A protein surface that mixes charges of both signs with exposed nonpolar groups sets a binder a difficult problem. Charged groups give up water when they are covered and need partners in return, while the nonpolar patches between them call for a close fit. The site considered here, on a DUF6980 domain-containing protein from Kribbella flavida, is such a surface, and the binder is a nanobody. Nothing has been tested at the bench: structures and effects on binding are all model predictions.

Target sequence: MSDQCCDMMRNAIEVDDIPVFYRPRFRTWVLEQQDGLNTRWRLEYCPWCGVKLPSSLSEEWMTEMNRRGFGPRAQDDDLPADLLDDRWWKALGL

Starting nanobody: QVQLVESGGGLVQAGGSLRLSCTASGRIEDDYALAWFRQAPGKEREFLATVLWSSGTTYYMDSVKGRFTISRDKGKNTVYLQMDSLKPEDTAVYYCTAKDIEDPEYDYWGQGTQVTVSS

The two are predicted to dock like this:
């Protein structure tokens, strides 16, 4: 069993090369607009099976980054590795 | 795309107060962080405070904590900086920023408003 909500979501990501992406750092699913500007649309529901997808942790991430003493202009190269993927929020039980 | 316009700067005596406003012309999405920076002559820009657009959660640098208050009004598409107990060293151009937390290349800056604190 994969981490995806259904076989269609898994196929879109792994086999069919559809521009749907999971962002472990923010626990968000996004659809990337093919406009060359890196525009992304957060998915609230799976477009195939209709299940409600997890809510974004973007504000929680910023709060945790700030709690650790990193300012809003900190670069990824300066951040601890666990803030760059799902480890930070799994450690918090989210 | 977001355009930010600051207002409320001016000349004030030490110990006085000012309230800065920053109004956005475009939609600010829920995953944005709004912030105030300042730049004194000959110095680098200095981060002061941030407010998360959706929740209203705030963070302050120690240098201004207790004296400055950041807030936002989603209905007016505006972020504020209330500055109390002003000191001459607070003299600077104050900038409002809006940055997408998840896609940080979307980082918008206002043109700044001058605050001058006389002794």
């Amino acid at each position: 069993m994969s981490d995806q909500c259904c076989d269609m979501m898994r196929n879109a990501i792994e086999v069919d090369d559809i521009p749907v992406f999971y962002r472990p750092r923010f626990r968000t699913w996004v659809l990337e607009q093919q406009d060359g500007l890196n525009t992304r649309w957060r998915l609230e529901y799976c477009p195939w099976c209709g299940v409600k997808l997890p809510s974004s942790l973007s504000e929680e991430w910023m709060t945790e980054m700030n709690r650790r003493g990193f300012g809003p202009r900190a670069q990824d190269d300066d951040l601890p590795a666990d803030l760059l993927d799902d480890r930070w929020w799994k450690a918090l039980g989210l | 795309q977001v355009q930010l316009v600051e207002s409320g700067g001016g000349l004030v005596q030490a110990g006085g107060s000012l309230r800065l406003s920053c109004t956005a012309s475009g939609r600010i999405e829920d995953d944005y962080a709004l912030a105030w920076f300042r730049q004194a002559p000959g110095k680098e820009r200095e981060f002061l405070a941030t407010v998360l657009w959706s929740s209203g959660t705030t963070y302050y640098m120690d240098s201004v904590k207790g004296r400055f208050t950041i807030s936002r009004d989603k209905g007016k598409n505006t972020v504020y900086l209330q500055m109390d107990s002003l000191k001459p060293e607070d003299t600077a151009v104050y900038y409002c920023t809006a940055k997408d937390i998840e896609d940080p290349e979307y980082d918008y800056w206002g043109q700044g408003t001058q605050v001058t604190v006389s002794s």

Residues are numbered sequentially along each chain, without an antibody numbering scheme. The target presents R23, R40 and R42 on strands, a helix carrying S58, E59, E60, W61, M62, T63 and N66, and loop residues including F26, S56, P72 and R73. The nanobody meets the strand arginines with CDR1 and CDR3, the helix with CDR2 and CDR3, and the P72 and R73 loop with CDR3 and its framework. Each step mutates the baseline, the best design up to that point.

The first step, A33L+S54T, brings no departure from the baseline in predicted affinity. In CDR1, leucine rests against the target's M62, which alanine only grazed. In CDR2, threonine loses the backbone hydrogen bond that serine made to the target's E59 and merely brushes S58. Gain and loss may cancel, but the whole pose also changes, which clouds any local reading. The starting design stays.

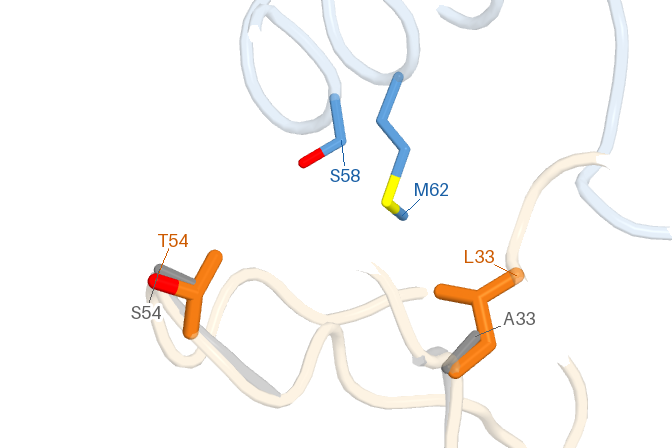
A33L+S54T near target S58 and M62, with the old binder overlaid on the new pose; old side chains are gray, new ones orange and target residues blue. Only one of the repeated predictions is pictured each time, with dashes for its possible hydrogen bonds; some don't hold up in repeat predictions, and the text doesn't count them.

P104G, set against the baseline, is far weaker in the model, which no longer places the nanobody reliably. This CDR3 proline has no persistent contact with the target, so contacts do not explain the result. Proline restricts the backbone and glycine frees it, and the ring plausibly holds the neighboring E102 and D103 in position to meet the target's arginines.

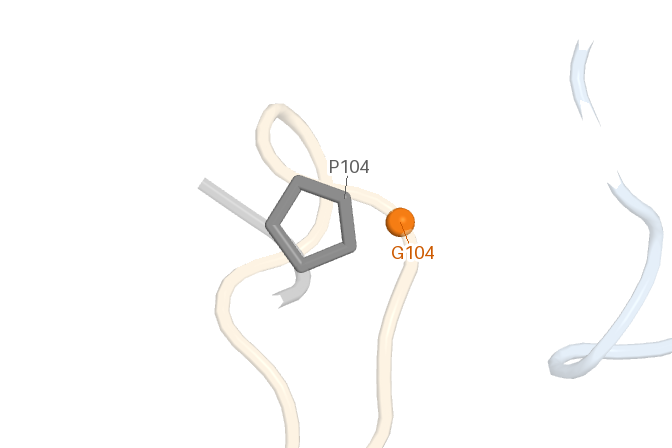
P104G overlaid on the baseline pose, with no target residue near enough to be drawn.

According to the prediction, T50A+L52S makes the binder much worse at holding the target, with no dependable binding mode. Both mutations shrink CDR2 side chains. T50 only skims the target's N66, whereas L52 lies against E59 and M62. Stripping that nonpolar cover from the helix is a likely cost, although the mutations are not tested separately.

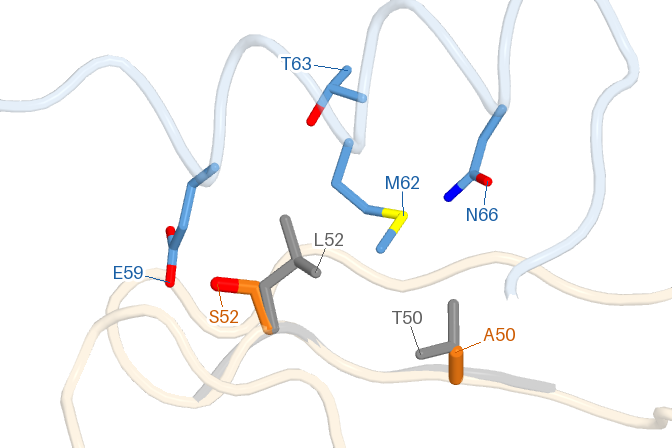
T50A+L52S overlaid on the baseline pose, beside target E59, M62, T63 and N66.

For E29D+D30N, the computed affinity is an improvement over the baseline. Neither CDR1 position does much directly: residue 29 has no steady partner before or after, and residue 30 stays at the fringe of the target's E59. Elsewhere, the binder's D31, Y59 and E102 gain hydrogen bonds to the target's S58, T63 and T28, respectively. Removing a negative charge near E59 may help, or the loop may simply settle better. Both mutations enter the baseline.

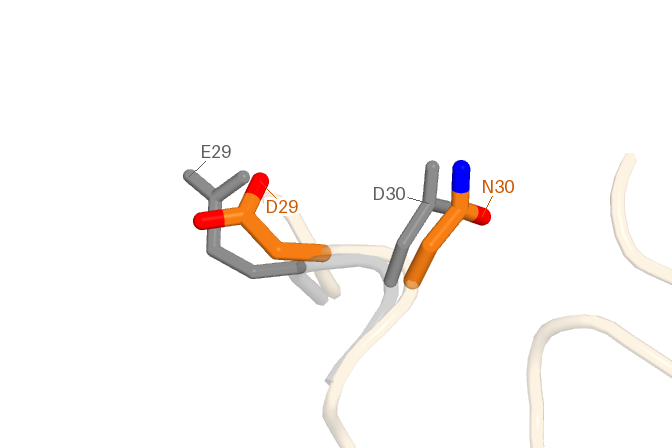
E29D+D30N, with no target residue close enough to appear.

S55N+E102R versus the new baseline is predicted to be far weaker, and its pose is uncertain. S55 in CDR2 hydrogen-bonds to the target's E59 through both backbone and side chain. E102 in CDR3 forms a salt bridge with R42, hydrogen-bonds to R23, T28 and S56, and lies against F26 and S58. An arginine there would bring positive charge among the target's own arginines, a probable source of repulsion, though S55N may also contribute.

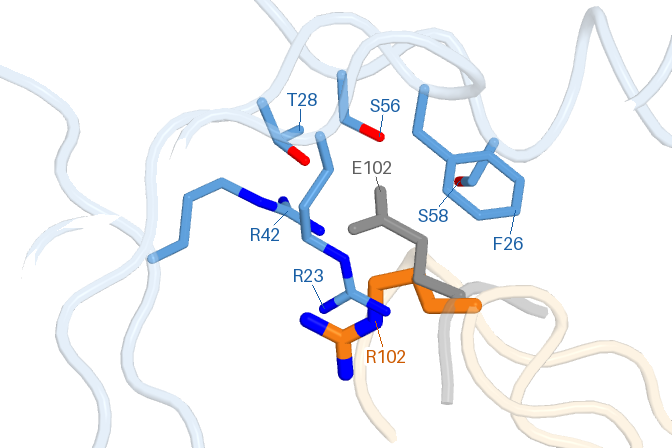
E102R overlaid on the baseline pose, among target R23, F26, T28, R42, S56 and S58.

The prediction has D31T making the binder worse at holding the target. The CDR1 aspartate pairs with the target's R42 and hydrogen-bonds to S58, while neutral threonine hardly reaches either. The binder's E102 gains a hydrogen bond to S58 but loses its bonds to T28 and R42, and S54 loses its backbone bond to E59. The target's R42 is thus left without an acidic partner, a reasonable explanation for the decline. D31 is kept.

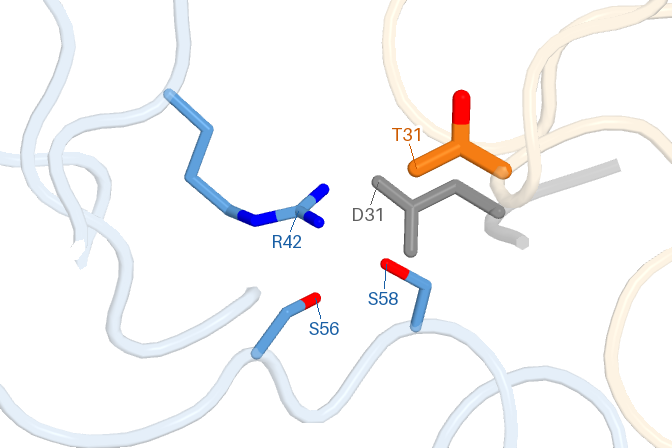
D31T beside target R42, S56 and S58.

With Y59I, predicted affinity improves over the baseline. The CDR2 tyrosine hydrogen-bonds to the target's T63 and rests on T63 and N66, and isoleucine keeps only the contact with N66. The contacts therefore offer no clear reason for the gain, but they show that an exposed hydrogen bond, which must compete with water, can be dispensable. I59 is carried forward.

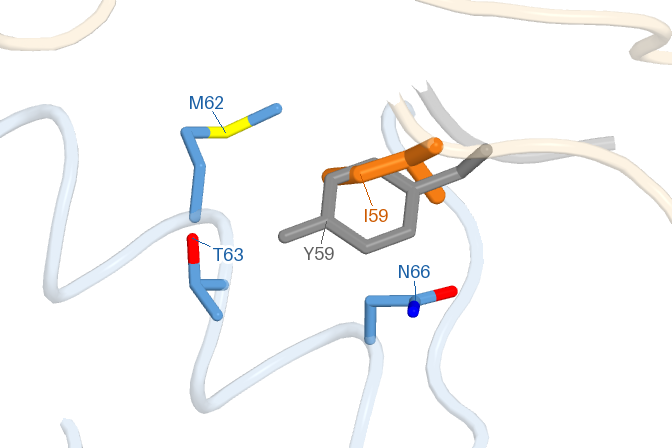
Y59I next to target M62, T63 and N66.

Y106R and the baseline are equivalent in the model. The CDR3 tyrosine is in only glancing contact with the target's T39, while arginine reaches the backbone of N38 and forms a hydrogen bond. A bond at the rim, made by a flexible side chain, may be worth little more than the water it replaces. The mutation is not adopted.

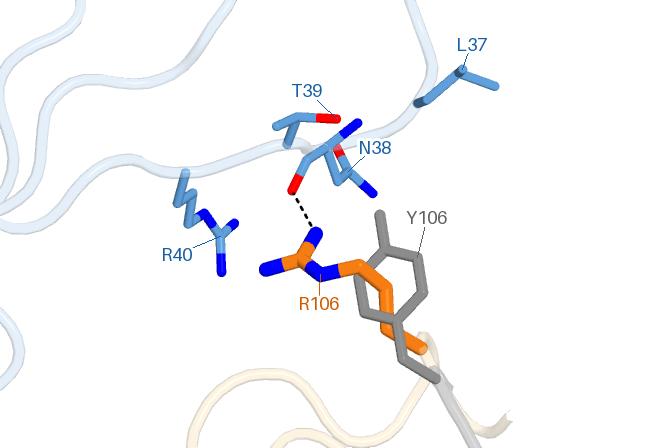
Y106R beside target L37, N38, T39 and R40.

By the prediction, S54R leaves the binder no better or worse at holding the target. Arginine preserves the backbone bond to the target's E59, lies along that residue, forms salt bridges with E59 and E60, and hydrogen-bonds to the backbone of S56. Smaller contacts shift elsewhere, and the binder's D103 loses its salt bridge with R23. The charge suits this acidic stretch of helix, but the rearrangement may offset the benefit. The baseline keeps S54.

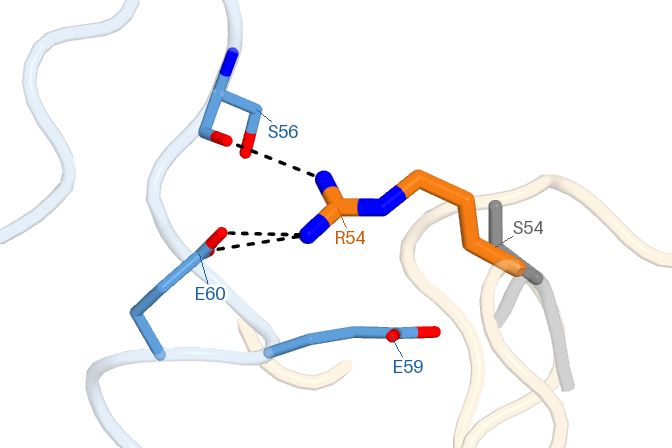
S54R with target S56, E59 and E60.

The predicted affinity of D31S+E102Y is a steep decline from the baseline, and no reliable complex emerges. The binder's D31 pairs with the target's R42, and E102 with both R23 and R42, so the step removes negative charge from this basic patch at both positions. Tyrosine might rest on the target's F26, but it cannot form a salt bridge and is much bulkier than glutamate.

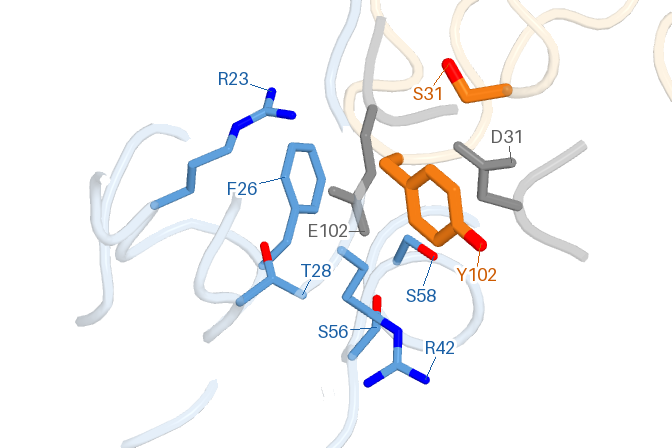
D31S+E102Y overlaid on the baseline pose, among target R23, F26, T28, R42, S56 and S58.

K99R+D103I, compared with the baseline, is computed to bind more weakly. At CDR3 position 99, arginine adds a hydrogen bond to the backbone of the target's P72, but like lysine it presses a positive charge against R73. At position 103, isoleucine gives up the salt bridges with the target's R23 and R40 and scarcely meets R40. The lost charge pairing is the likelier cause, though neither mutation is isolated.

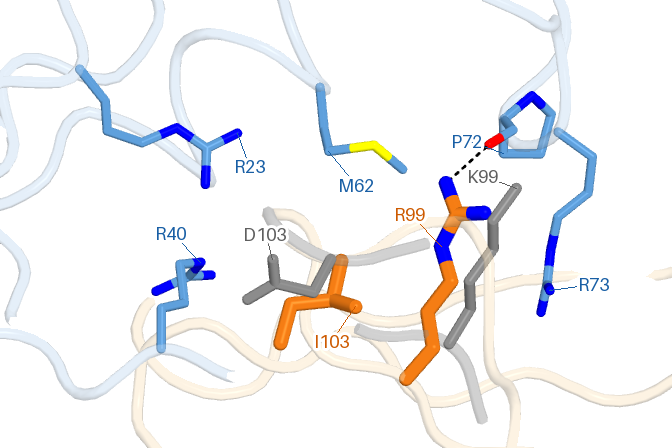
K99R+D103I with target R23, R40, M62, P72 and R73.

According to the model, L52Y+S54N makes the binder worse at holding the target. Tyrosine keeps leucine's contacts with the target's E59 and M62 and adds hydrogen bonds to T63 and the helix backbone, while the binder's K99 gains one to the backbone of P72. Asparagine at 54 loses the backbone bond to E59. The contacts do not settle the cause, but the added bonds evidently fail to pay for the changes in CDR2.

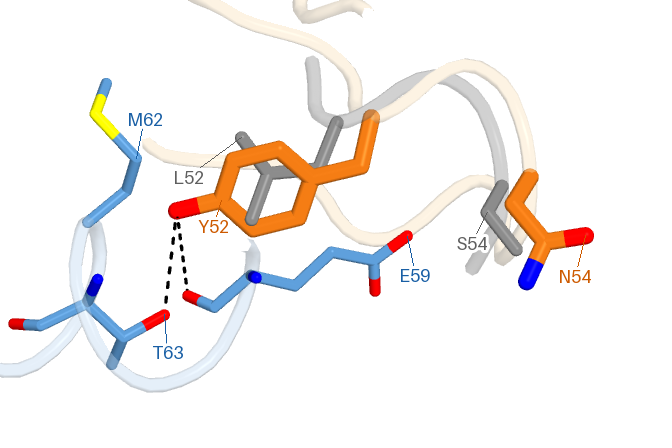
L52Y+S54N against target E59, M62 and T63.

For S55N+D107G, computed affinity falls far below the baseline, and the model finds no convincing arrangement. The step replaces the serine that bonds to the target's E59 and removes the CDR3 carboxylate that pairs with R73, close to the binder's positive K99. Either could be costly. S55N has now appeared in two large losses, but never alone, so its share is unknown.

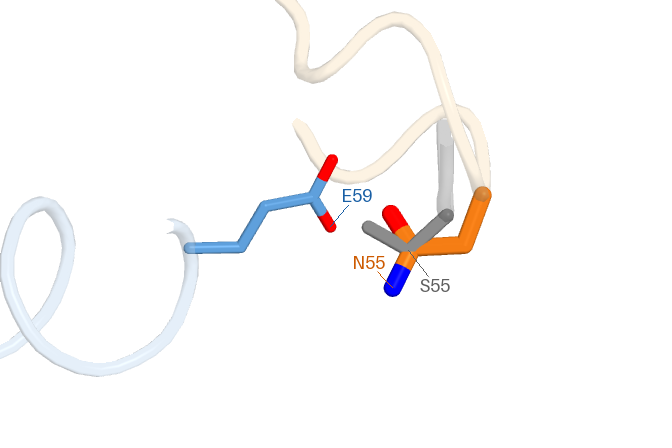
S55N overlaid on the baseline pose, beside target E59.

T57Y+Y106W versus the baseline is far weaker by prediction, again without a trustworthy pose. T57 in CDR2 and Y106 in CDR3 make only slight contact with the target's T63 and T39, respectively, so lost contacts explain little. The larger rings may crowd the interface or disturb their own loops. A position that contributes little does not necessarily have room to spare.

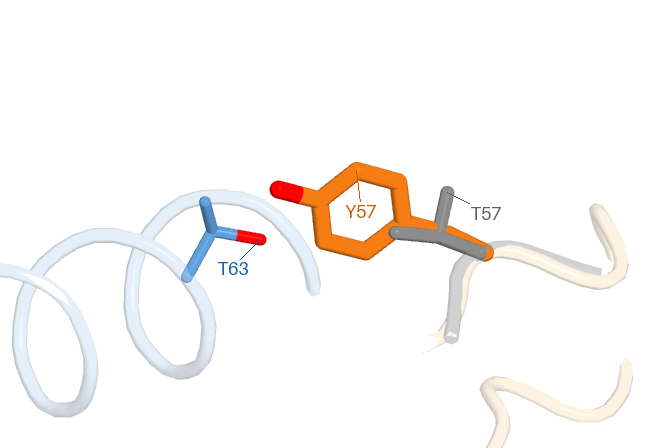
T57Y overlaid on the baseline pose, near target T63.

The prediction for D31T+S54R is that the binder becomes better at holding the target. R54 again forms salt bridges with the target's E59 and E60 and bonds to the backbone of S56. T31 gives up the salt bridge with R42 and rests on S58, but this time the binder's D29 takes over the pairing with R42. The binder's I101 loses contact with E59, and E102 its bond to T28.

Singly, on earlier baselines, D31T was unfavorable and S54R neutral. The difference may be that R42 now keeps an acidic partner while the helix gains a basic one. Both mutations are carried forward.

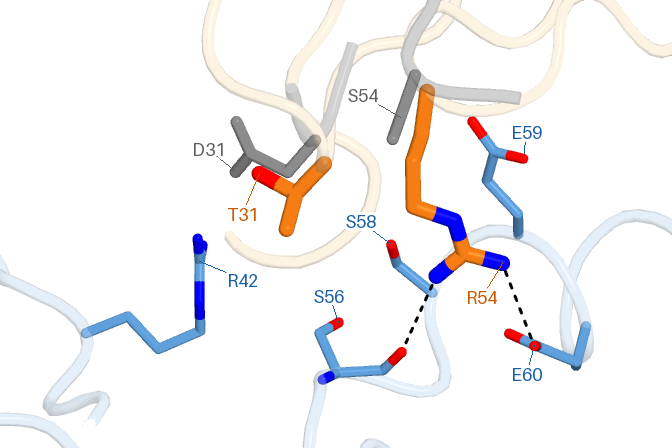
D31T+S54R with target R42, S56, S58, E59 and E60.

Y106R, tried on this baseline, again shows no departure in predicted affinity. Tyrosine skirts the target's N38, T39 and R40, and arginine skirts T39 and R40 without the earlier hydrogen bond. This edge of the site seems indifferent to the exchange, and Y106 stays.

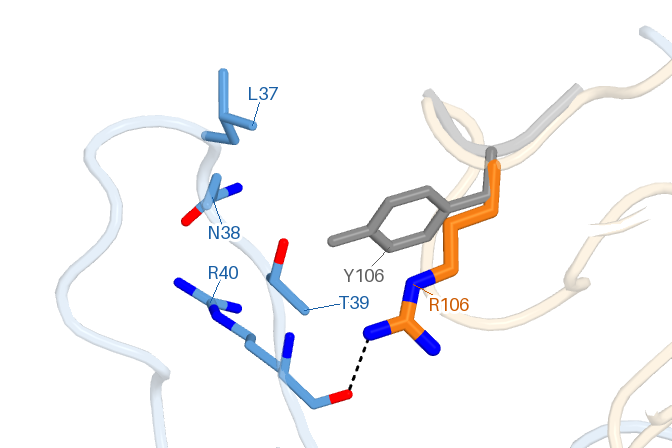
Y106R near target L37, N38, T39 and R40.

I59Y+Y106R is equivalent to the baseline in the model. Tyrosine at 59 restores the hydrogen bond to the target's T63 and still rests on N66, while R106 remains peripheral. The binder's F47 and T50 gain contacts with the target's R73 and P72, respectively, and T97 loses a hydrogen bond to R73. Isoleucine's earlier advantage is not apparent here, which suggests that it depends on context. The baseline is unchanged.

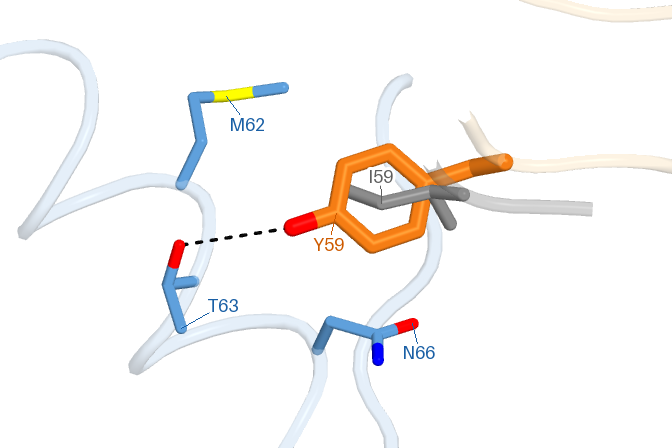
I59Y beside target M62, T63 and N66.

The best design overall carries E29D+D30N+D31T+S54R+Y59I. It is predicted to bind far better than the starting nanobody, and its interface is modelled with confidence.

Final nanobody: QVQLVESGGGLVQAGGSLRLSCTASGRIDNTYALAWFRQAPGKEREFLATVLWRSGTTIYMDSVKGRFTISRDKGKNTVYLQMDSLKPEDTAVYYCTAKDIEDPEYDYWGQGTQVTVSS

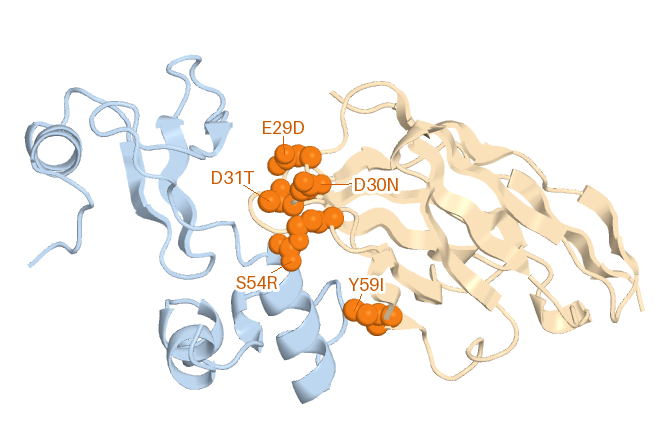
The final complex, with the target in pale blue, the binder in pale orange and the side chains that differ from the start as orange spheres.

The predictions favor a binder that answers each charged region of this target in turn. On the basic side, they favor acids: E102 and D103 at the target's R23, D107 at R73, and a CDR1 aspartate for R42, supplied from position 31 or, in the final design, 29. On the acidic helix, they favor backbone hydrogen bonds from binder residues 53 to 55 to E59, with serine at 55 and, in company with T31, arginine at 54 reaching E59 and E60.

Between these charges, the favored designs keep a nonpolar core, with the binder's L52 on M62 and I101 against F26, W61 and M62. Framework F37 and F47 cover the target's R73 and P72, and either isoleucine or tyrosine at binder position 59 can rest on N66. Proline at 104 is worth keeping although it makes no steady contact.

The predictions argue against removing an acid without another to take its place, putting positive charge at 102, shrinking 50 and 52 together, or enlarging 57 and 106 together. They give little reward for extra hydrogen bonds at the rim, and they favor judging neighboring charge changes in combination, since a mutation that is costly alone can belong to the best design.